# A minibinder at the surface of a DUF6795 domain

The starting design was a 90-residue minibinder that laid a helix, a strand and the loop between them against the strands and loops of its target, a DUF6795 domain-containing protein.

Target: MGLFTSLVLFSPVSGVVLKDGAPVEEAEIRQELRLFDEKLPVQRALSDSSGRFHFAIVERRAGLSRIVPHEPVITQTIIITYAGKEYEAWIHTKNSYELNSELDGHPLRLQCELSREPDFEGKHYGICKAV

Starting binder: MTERLLNPNELLYSFTFDAAHLSERGREHLANQAEGSARAHTQRWLAYYRPGLAAGDVERTSEPHPDGTMTVSYRVAFRPATPEDEAAAR

Predicted structure:
């Protein structure tokens, strides 16, 4: 049949890059993911004059007759590069194809302070905090 | 990611990720999450092929590769299923 379901591999991301609380313009943000061992194309963004960046949803359509693993392993990485330094923004494994499952149904709204040391933030690791 | 039956009592699950731009703590985070995935996968495999068994202890090894990826392998031992395991199977 023509029926399909959407498998969300990376929920939409809305973020802001800060340094000592001030917005950072033109930071380079790299979004990477693998579905199991399949590497998907890298997405890139630049932070704007308010320090903001976004990534659209990454999803895959699947026919309802297809066999889809119940427990996906989707590695998600966001790296910020600014002034020649790399920052681990978001390091996470998504184990569900559901939208916003990374943060238990909450949208991925991230505040990424570059002067912060990366740490464990519940289910993800990095400098970004969910807001 | 691959799985294979290592022996009658263990399943081997392998997971590869891009490690070149990750710190040691970032890599550890992914490895810890993948261990949970290996256990969940083994639980589903056993529910289908070996009812009466459940996922038990996990032993982890890792191998970095020249291309900047890292493979982590999880040896998941089987144990007898408890009533709680059997109630949760589905």
């Amino acid at each position: 049949m023509g029926l399909f379901t959407s498998l969300v591999l990376f929920s939409p991301v809305s973020g802001v890059v800060l340094k000592d609380g001030a917005p950072v313009e033109e930071a380079e943000i790299r979004q990477e993911l693998r579905l199991f061992d399949e590497k998907l194309p890298v997405q890139r963004a630049l932070s704007d004059s308010s320090g903001r960046f976004h990534f659209a949803i990454v999803e895959r359509r699947a026919g309802l007759s297809r066999i889809v693993p119940h427990e996906p392993v989707i590695t998600q990485t966001i790296i910020i590069t600014y002034a020649g330094k790399e920052y681990e923004a978001w390091i996470h494994t998504k184990n569900s194809y559901e939208l916003n499952s990374e943060l238990d149904g909450h949208p991925l709204r991230l505040q990424c302070e570059l002067s912060r040391e990366p740490d464990f933030e519940g289910k993800h690791y990095g400098i970004c905090k969910a807001v | 990611m691959t799985e294979r039956l290592l022996n009658p009592n263990e399943l081997l699950y392998s997971f590869t990720f891009d490690a070149a731009h990750l710190s040691e703590r970032g890599r550890e985070h992914l490895a810890n999450q993948a261990e949970g995935s290996a256990r969940a996968h083994t639980q589903r495999w056993l529910a289908y092929y070996r009812p009466g068994l459940a996922a038990g202890d996990v032993e982890r090894t890792s191998e970095p590769h020249p291309d900047g990826t890292m493979t982590v392998s999880y040896r998941v031992a089987f144990r007898p299923a408890t009533p709680e395991d059997e109630a949760a199977a589905r």

The binder's first helix ran from target F120 and Y125, past I91 and T93, to E71. Its second strand met target R34, K39 and V73, while the connecting loop reached E86 and E88.

All structures and effects on binding described here were estimates from a computational model, not measurements. Each variant was compared with the parent, meaning the best design so far, and its swaps were carried forward only where stated.

## The helix and the loop before it

The first swap was Q33R. In the binder's helix, Q33 hydrogen-bonded to target H92 and T93 and to the backbone of T93 and K123. For this variant, predicted binding stayed about the same, and the parent was retained. Arginine kept the bond to the T93 backbone and reached target N95, perhaps offsetting the bonds it lost.

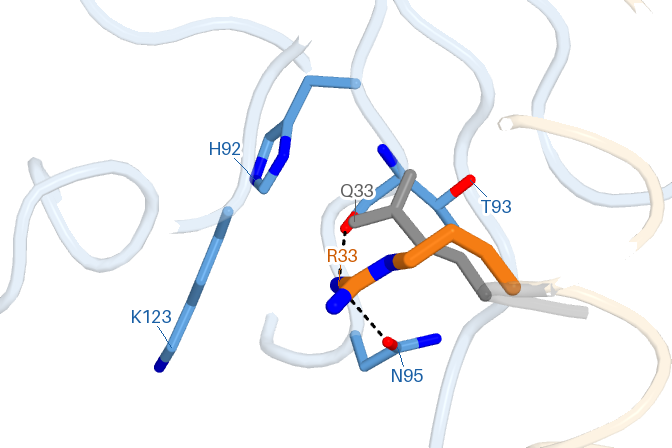
Q33R beside target H92, T93, N95 and K123, with the old side chain gray, the new one orange and target residues blue. The close-ups each come from a single predicted structure, whose polar contacts are dashed; the discussion ignores those that don't recur across predictions.

H21Y replaced a loop histidine that rested against target E86 and hydrogen-bonded to it. The model estimated that this swap diminished binding. Tyrosine leaned on target I79 instead, suggesting that a nonpolar contact could not repay the loss of the polar one.

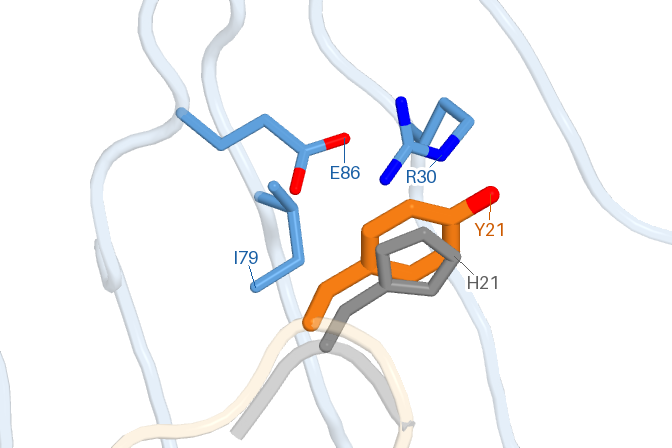
H21Y with target R30, I79 and E86.

Consider Q33E, which put an acid in place of the amide bonded to target H92, T93 and K123. Predicted affinity fell below the parent's. Glutamate still touched T93 but made none of the hydrogen bonds, plausibly because it cannot donate to backbone carbonyls as glutamine and arginine can.

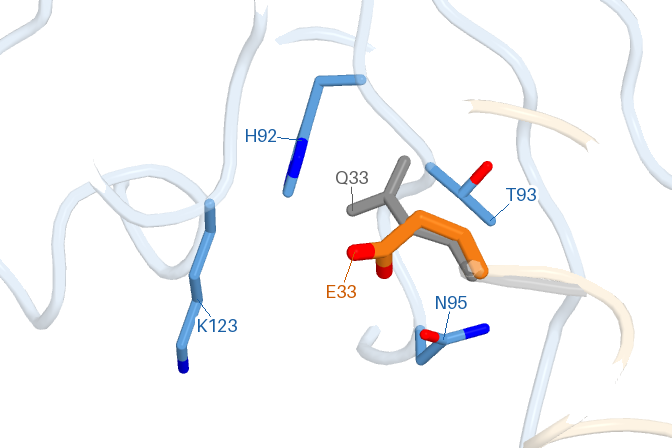
Q33E with target H92, T93, N95 and K123.

## The strand and the helix face

D18Q neutralized a binder strand residue that formed salt bridges with target R34 and K39, close to the like-charged E32. With this swap, modelled binding appeared greatly diminished. The binder could no longer be placed reliably, so the salt bridges probably mattered more than any repulsion from E32.

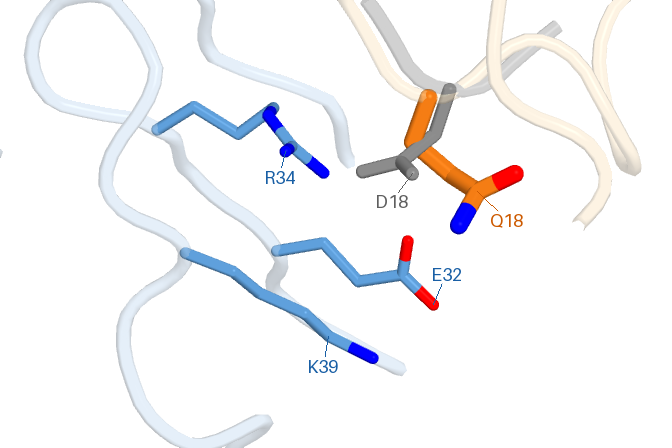
D18Q with target E32, R34 and K39.

D18T and H29L came together. Besides removing that aspartate, they replaced a helix histidine that nestled among target I91, F120, H124 and Y125 and bonded to the backbone of I91 and K123. For this variant, binding was predicted to deteriorate sharply. No trustworthy complex emerged, and either swap could have been responsible.

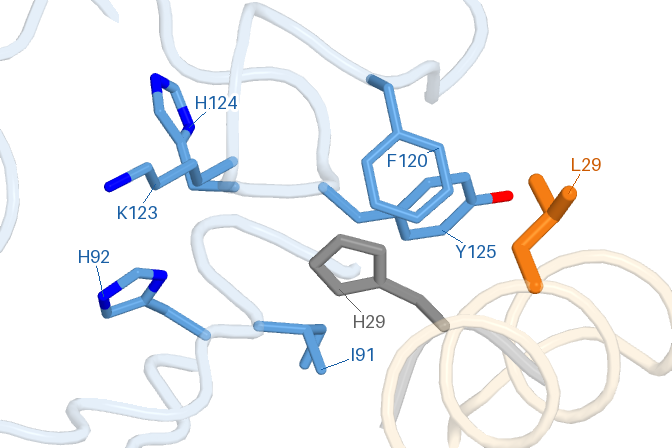
H29L with target I91, H92, F120, K123, H124 and Y125.

R25E and S37A both altered the helix. R25 had formed a salt bridge with target D119 and lain against F120 and Y125, while S37 had hydrogen-bonded to target N95. The model estimated that the pair boosted binding, and this variant became the parent.

E25 still touched Y125, and A37 only grazed the target. Elsewhere, binder T16 gained a backbone bond to target D37, and binder F17 and L22 met target T75 and T77, respectively. Binder H29 lost its hold on I91, and Q33 lost a bond to T93. The binder may have settled differently, but neither swap could be credited alone.

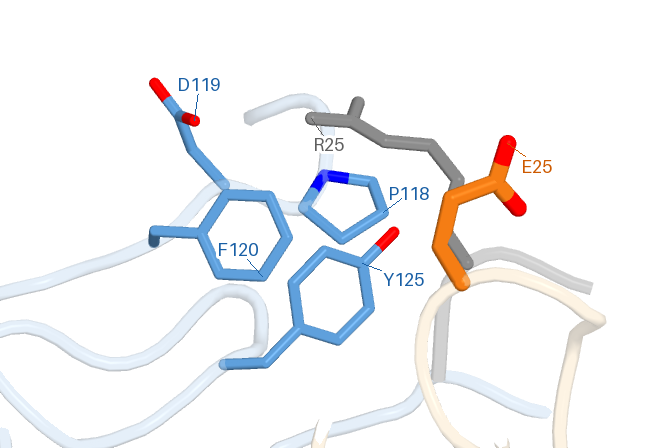
R25E with target P118, D119, F120 and Y125.

## Around target I91 and its neighbours

Q33K changed the glutamine that, in the new parent, bonded to target H92 and the backbone of T93 and K123. Relative to that parent, predicted affinity was far lower, and the binding arrangement was uncertain. Since arginine had been tolerated, hydrogen-bond geometry may have mattered more than positive charge, though the parents differed.

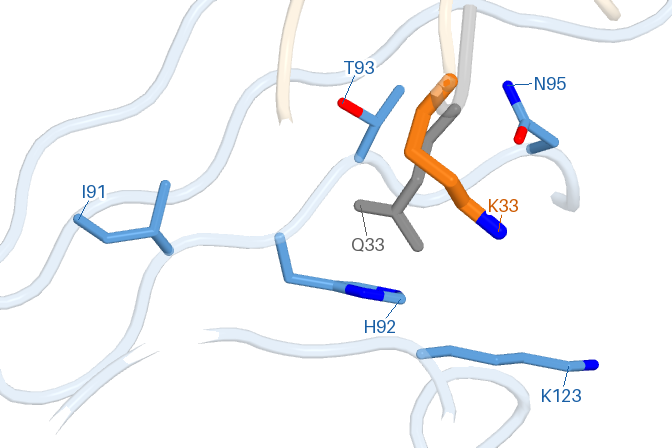
Q33K with target I91, H92, T93, N95 and K123.

H29F replaced the histidine lying against target F120, H124 and Y125 and bonded to the K123 backbone. With phenylalanine present, modelled binding appeared diminished. The new ring kept those aromatic neighbours and also pressed on I91 and K123, but the hydrogen bond vanished and binder A34 left target V73. Extra packing apparently could not replace the polar anchor.

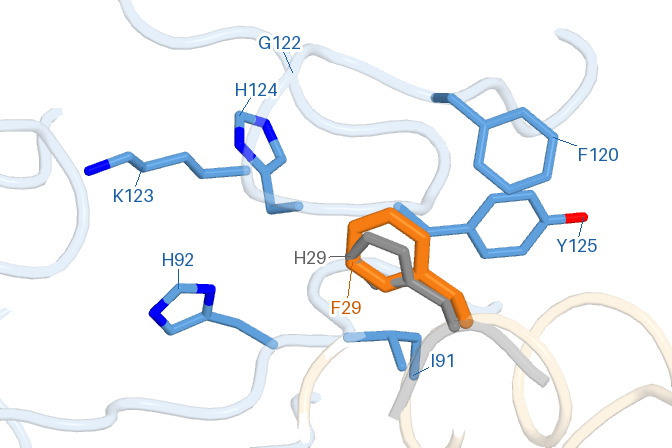
H29F with target I91, F120, K123, H124 and Y125.

L22D put a carboxylate where a loop leucine had covered target T77 and I91. For this variant, binding was expected to deteriorate severely. The model found no dependable placement, possibly because burying a charge against a largely nonpolar patch is costly.

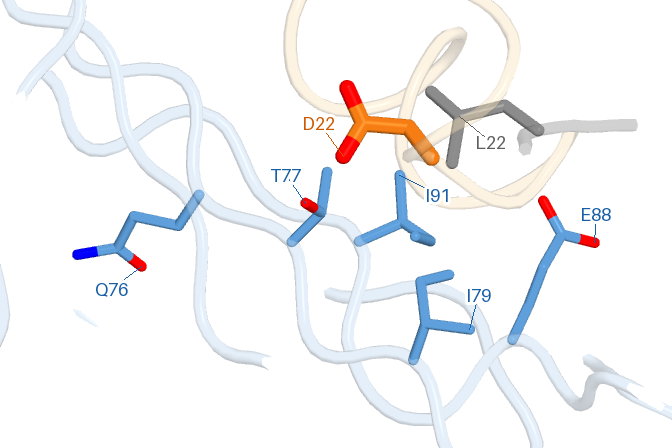
L22D laid onto the parent's pose, with target T77, I79, E88 and I91.

H29Q exchanged the ring beside target F120, H124 and Y125 for a flexible amide. The model estimated a large loss of binding and gave no clear docking geometry. Together with H29F, this suggested that the site favored both a flat ring and a hydrogen-bonding group, which histidine combines.

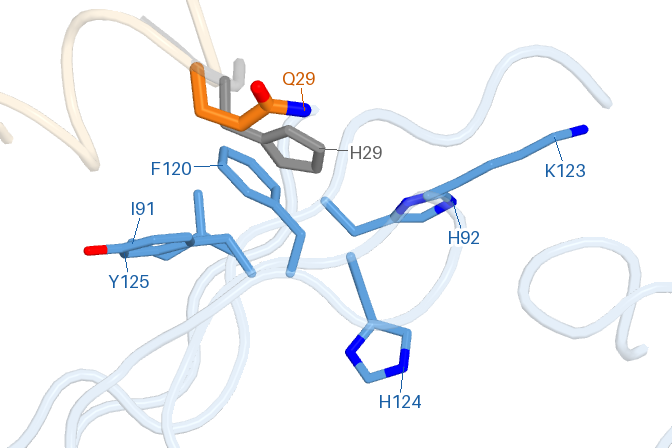
H29Q with target I91, F120, K123, H124 and Y125.

Next came L30F, at a helix leucine that touched target T75, I91 and H92 and made a backbone bond to T93. Predicted affinity dropped far below the parent's. Phenylalanine kept that packing and added target Q76, and binder H29 regained I91. However, the T93 bond disappeared, as did contacts made by binder H21, L22 and A34. The larger ring may have wedged neighbouring surfaces apart.

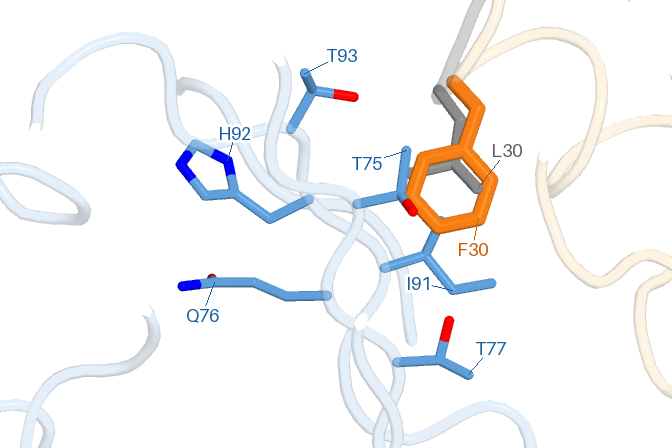
L30F with target T75, Q76, T77, I91, H92 and T93.

G26E added a long, acidic side chain where a helix glycine only brushed target E88, I91 and Y125. In its presence, computed binding appeared much weaker. No convincing complex formed, perhaps because glutamate was crowded and repelled by E88.

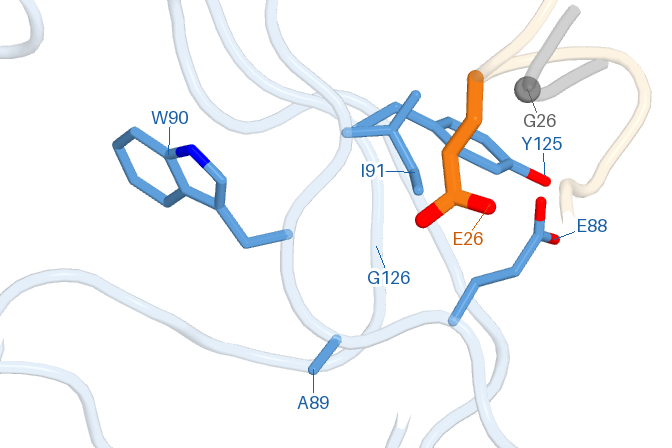
G26E laid onto the parent's pose, with target E88, W90, I91 and Y125.

G26A added just a methyl group at the same spot near target E88, I91 and Y125. For this variant, binding was predicted to deteriorate. Alanine contacted I91 and Y125, and binder H29 touched I91, but binder H21 came away from target R30 and I79. Both swaps at this position suggested that glycine let the helix approach closely.

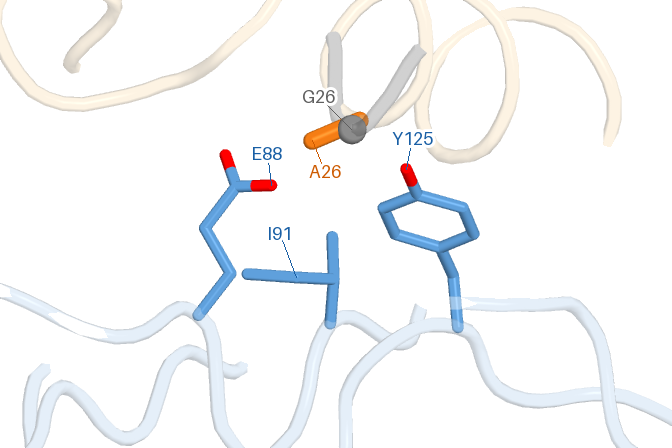
G26A with target E88, I91 and Y125.

L22H placed a polar ring where the loop leucine met target T77 and I91. The model estimated that it greatly diminished binding, and left the binder's position unresolved. As with aspartate, the likely problem was the loss of a well-fitting hydrophobic side chain.

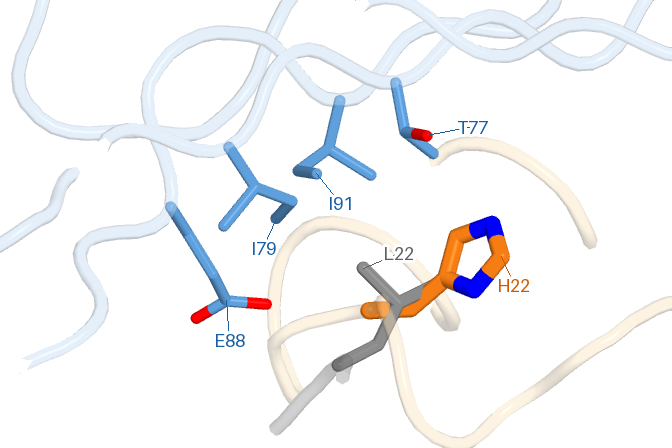
L22H laid onto the parent's pose, with target T77, I79, E88 and I91.

Consider S14K with S23Y. On the binder's strand, S14 had no lasting target contact, whereas S23 in the loop bonded to target E88 through both backbone and side chain. Predicted affinity was much lower, with no reliable bound structure. Disturbing the E88 bonds was a plausible cause, but the swaps were not tested separately.

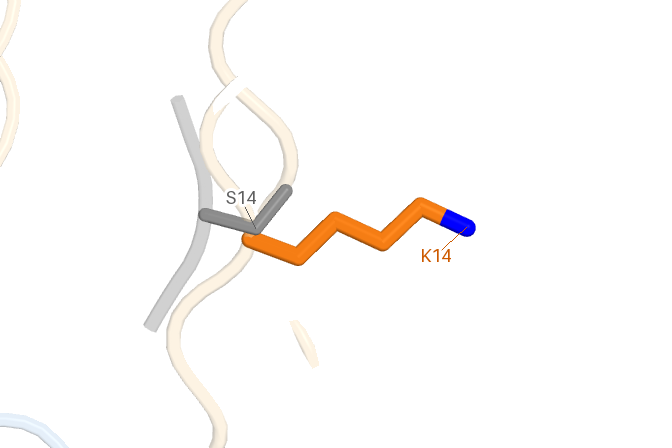
S14K laid onto the parent's pose, with no target residue near enough to draw.

## Around target E71 and V73

A34Y enlarged a helix alanine that touched target V73. With tyrosine present, modelled binding appeared enhanced, and the swap was carried forward. The ring lay against target V73 and T93 and hydrogen-bonded to T75. Binder H29 and Q33 recovered their bonds to I91 and T93, although binder F17, D18 and H21 lost some packing. Tyrosine probably filled spare room while finding a partner for its hydroxyl.

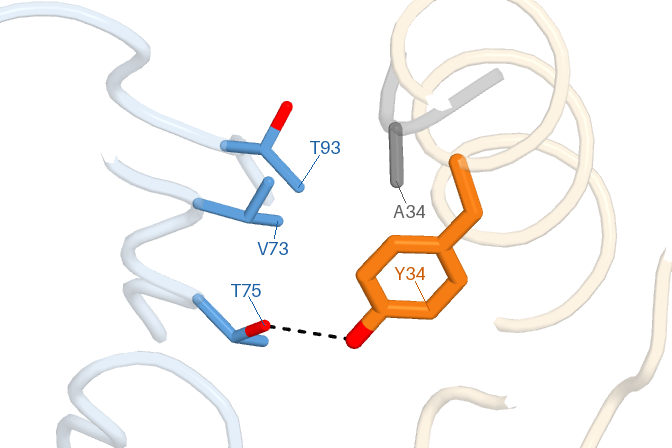
A34Y with target V73, T75 and T93.

A40R, farther along the helix, replaced an alanine with no consistent target contact. For this variant, binding was predicted to improve, making it the new parent. Arginine lay along target E71, formed a salt bridge with it and hydrogen-bonded to N95, while binder H41 also met E71. The long, positive side chain likely reached partners that alanine could not.

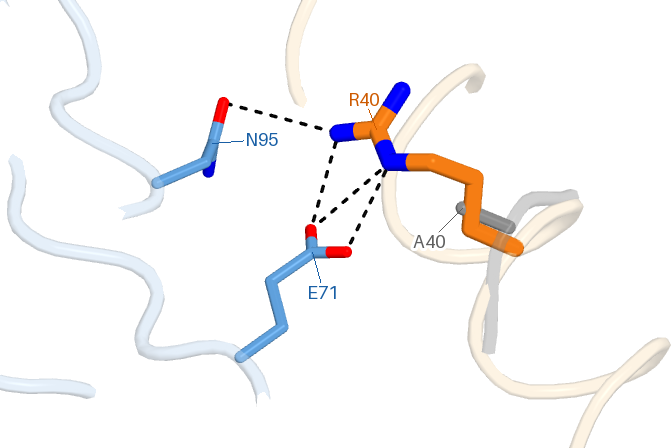
A40R with target E71 and N95.

M1W changed the binder's first residue, which rested on target F36 and made a backbone bond to D37. The model estimated that it diminished binding. Tryptophan kept these contacts and added target H70 and V73, but binder H41 lost its hold on target E71, and R44 no longer packed there. The bulky ring may have disturbed that target loop.

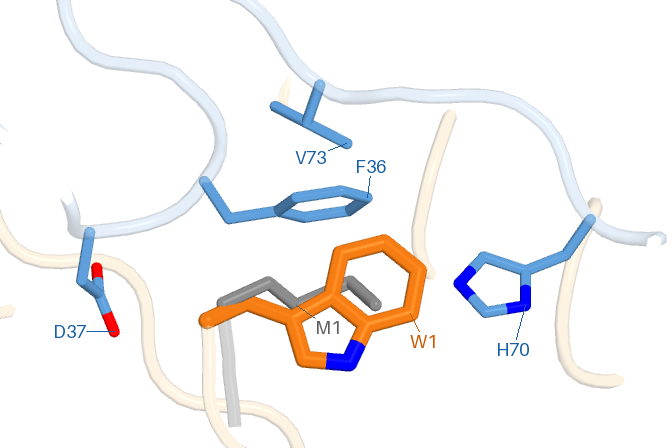
M1W with target F36, D37, H70 and V73.

## The whole interface

The best design carried R25E, A34Y, S37A and A40R. It was predicted to bind far better than the start, with a confidently modelled interface.

Final binder: MTERLLNPNELLYSFTFDAAHLSEEGREHLANQYEGAARRHTQRWLAYYRPGLAAGDVERTSEPHPDGTMTVSYRVAFRPATPEDEAAAR

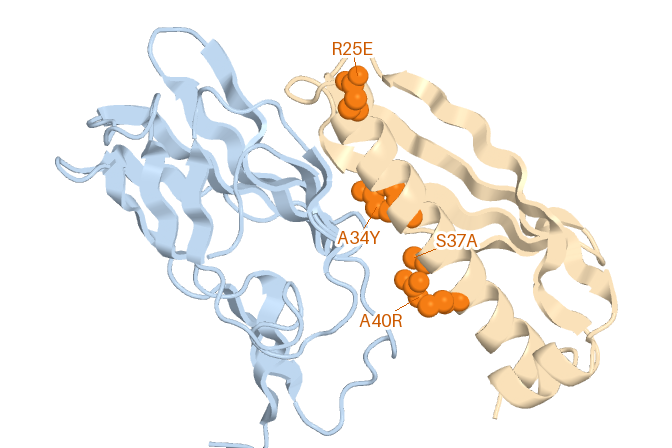
The final complex, with the target pale blue, the binder pale orange and side chains that differ from the start as orange spheres.

The predictions favored a close-fitting centre around target I91: leucines at binder positions 22 and 30, glycine at 26 and histidine at 29. Position 33 suited a hydrogen-bond donor of the appropriate shape, either glutamine or, in the starting design, arginine. Around this centre, they favored binder D18 facing target R34 and K39, and H21 facing E86, with S23 retained beside E88. Farther along the helix, they preferred tyrosine at 34 against target V73, T75 and T93, and arginine at 40 beside E71. Binder E25 and A37 were supported only as a pair.

The predictions disfavored neutralizing binder position 18, polar replacements at 22, glutamate or lysine at 33, and added bulk at 1, 21, 26 or 30. Larger side chains seemed to help where they had room and could also reach a polar partner.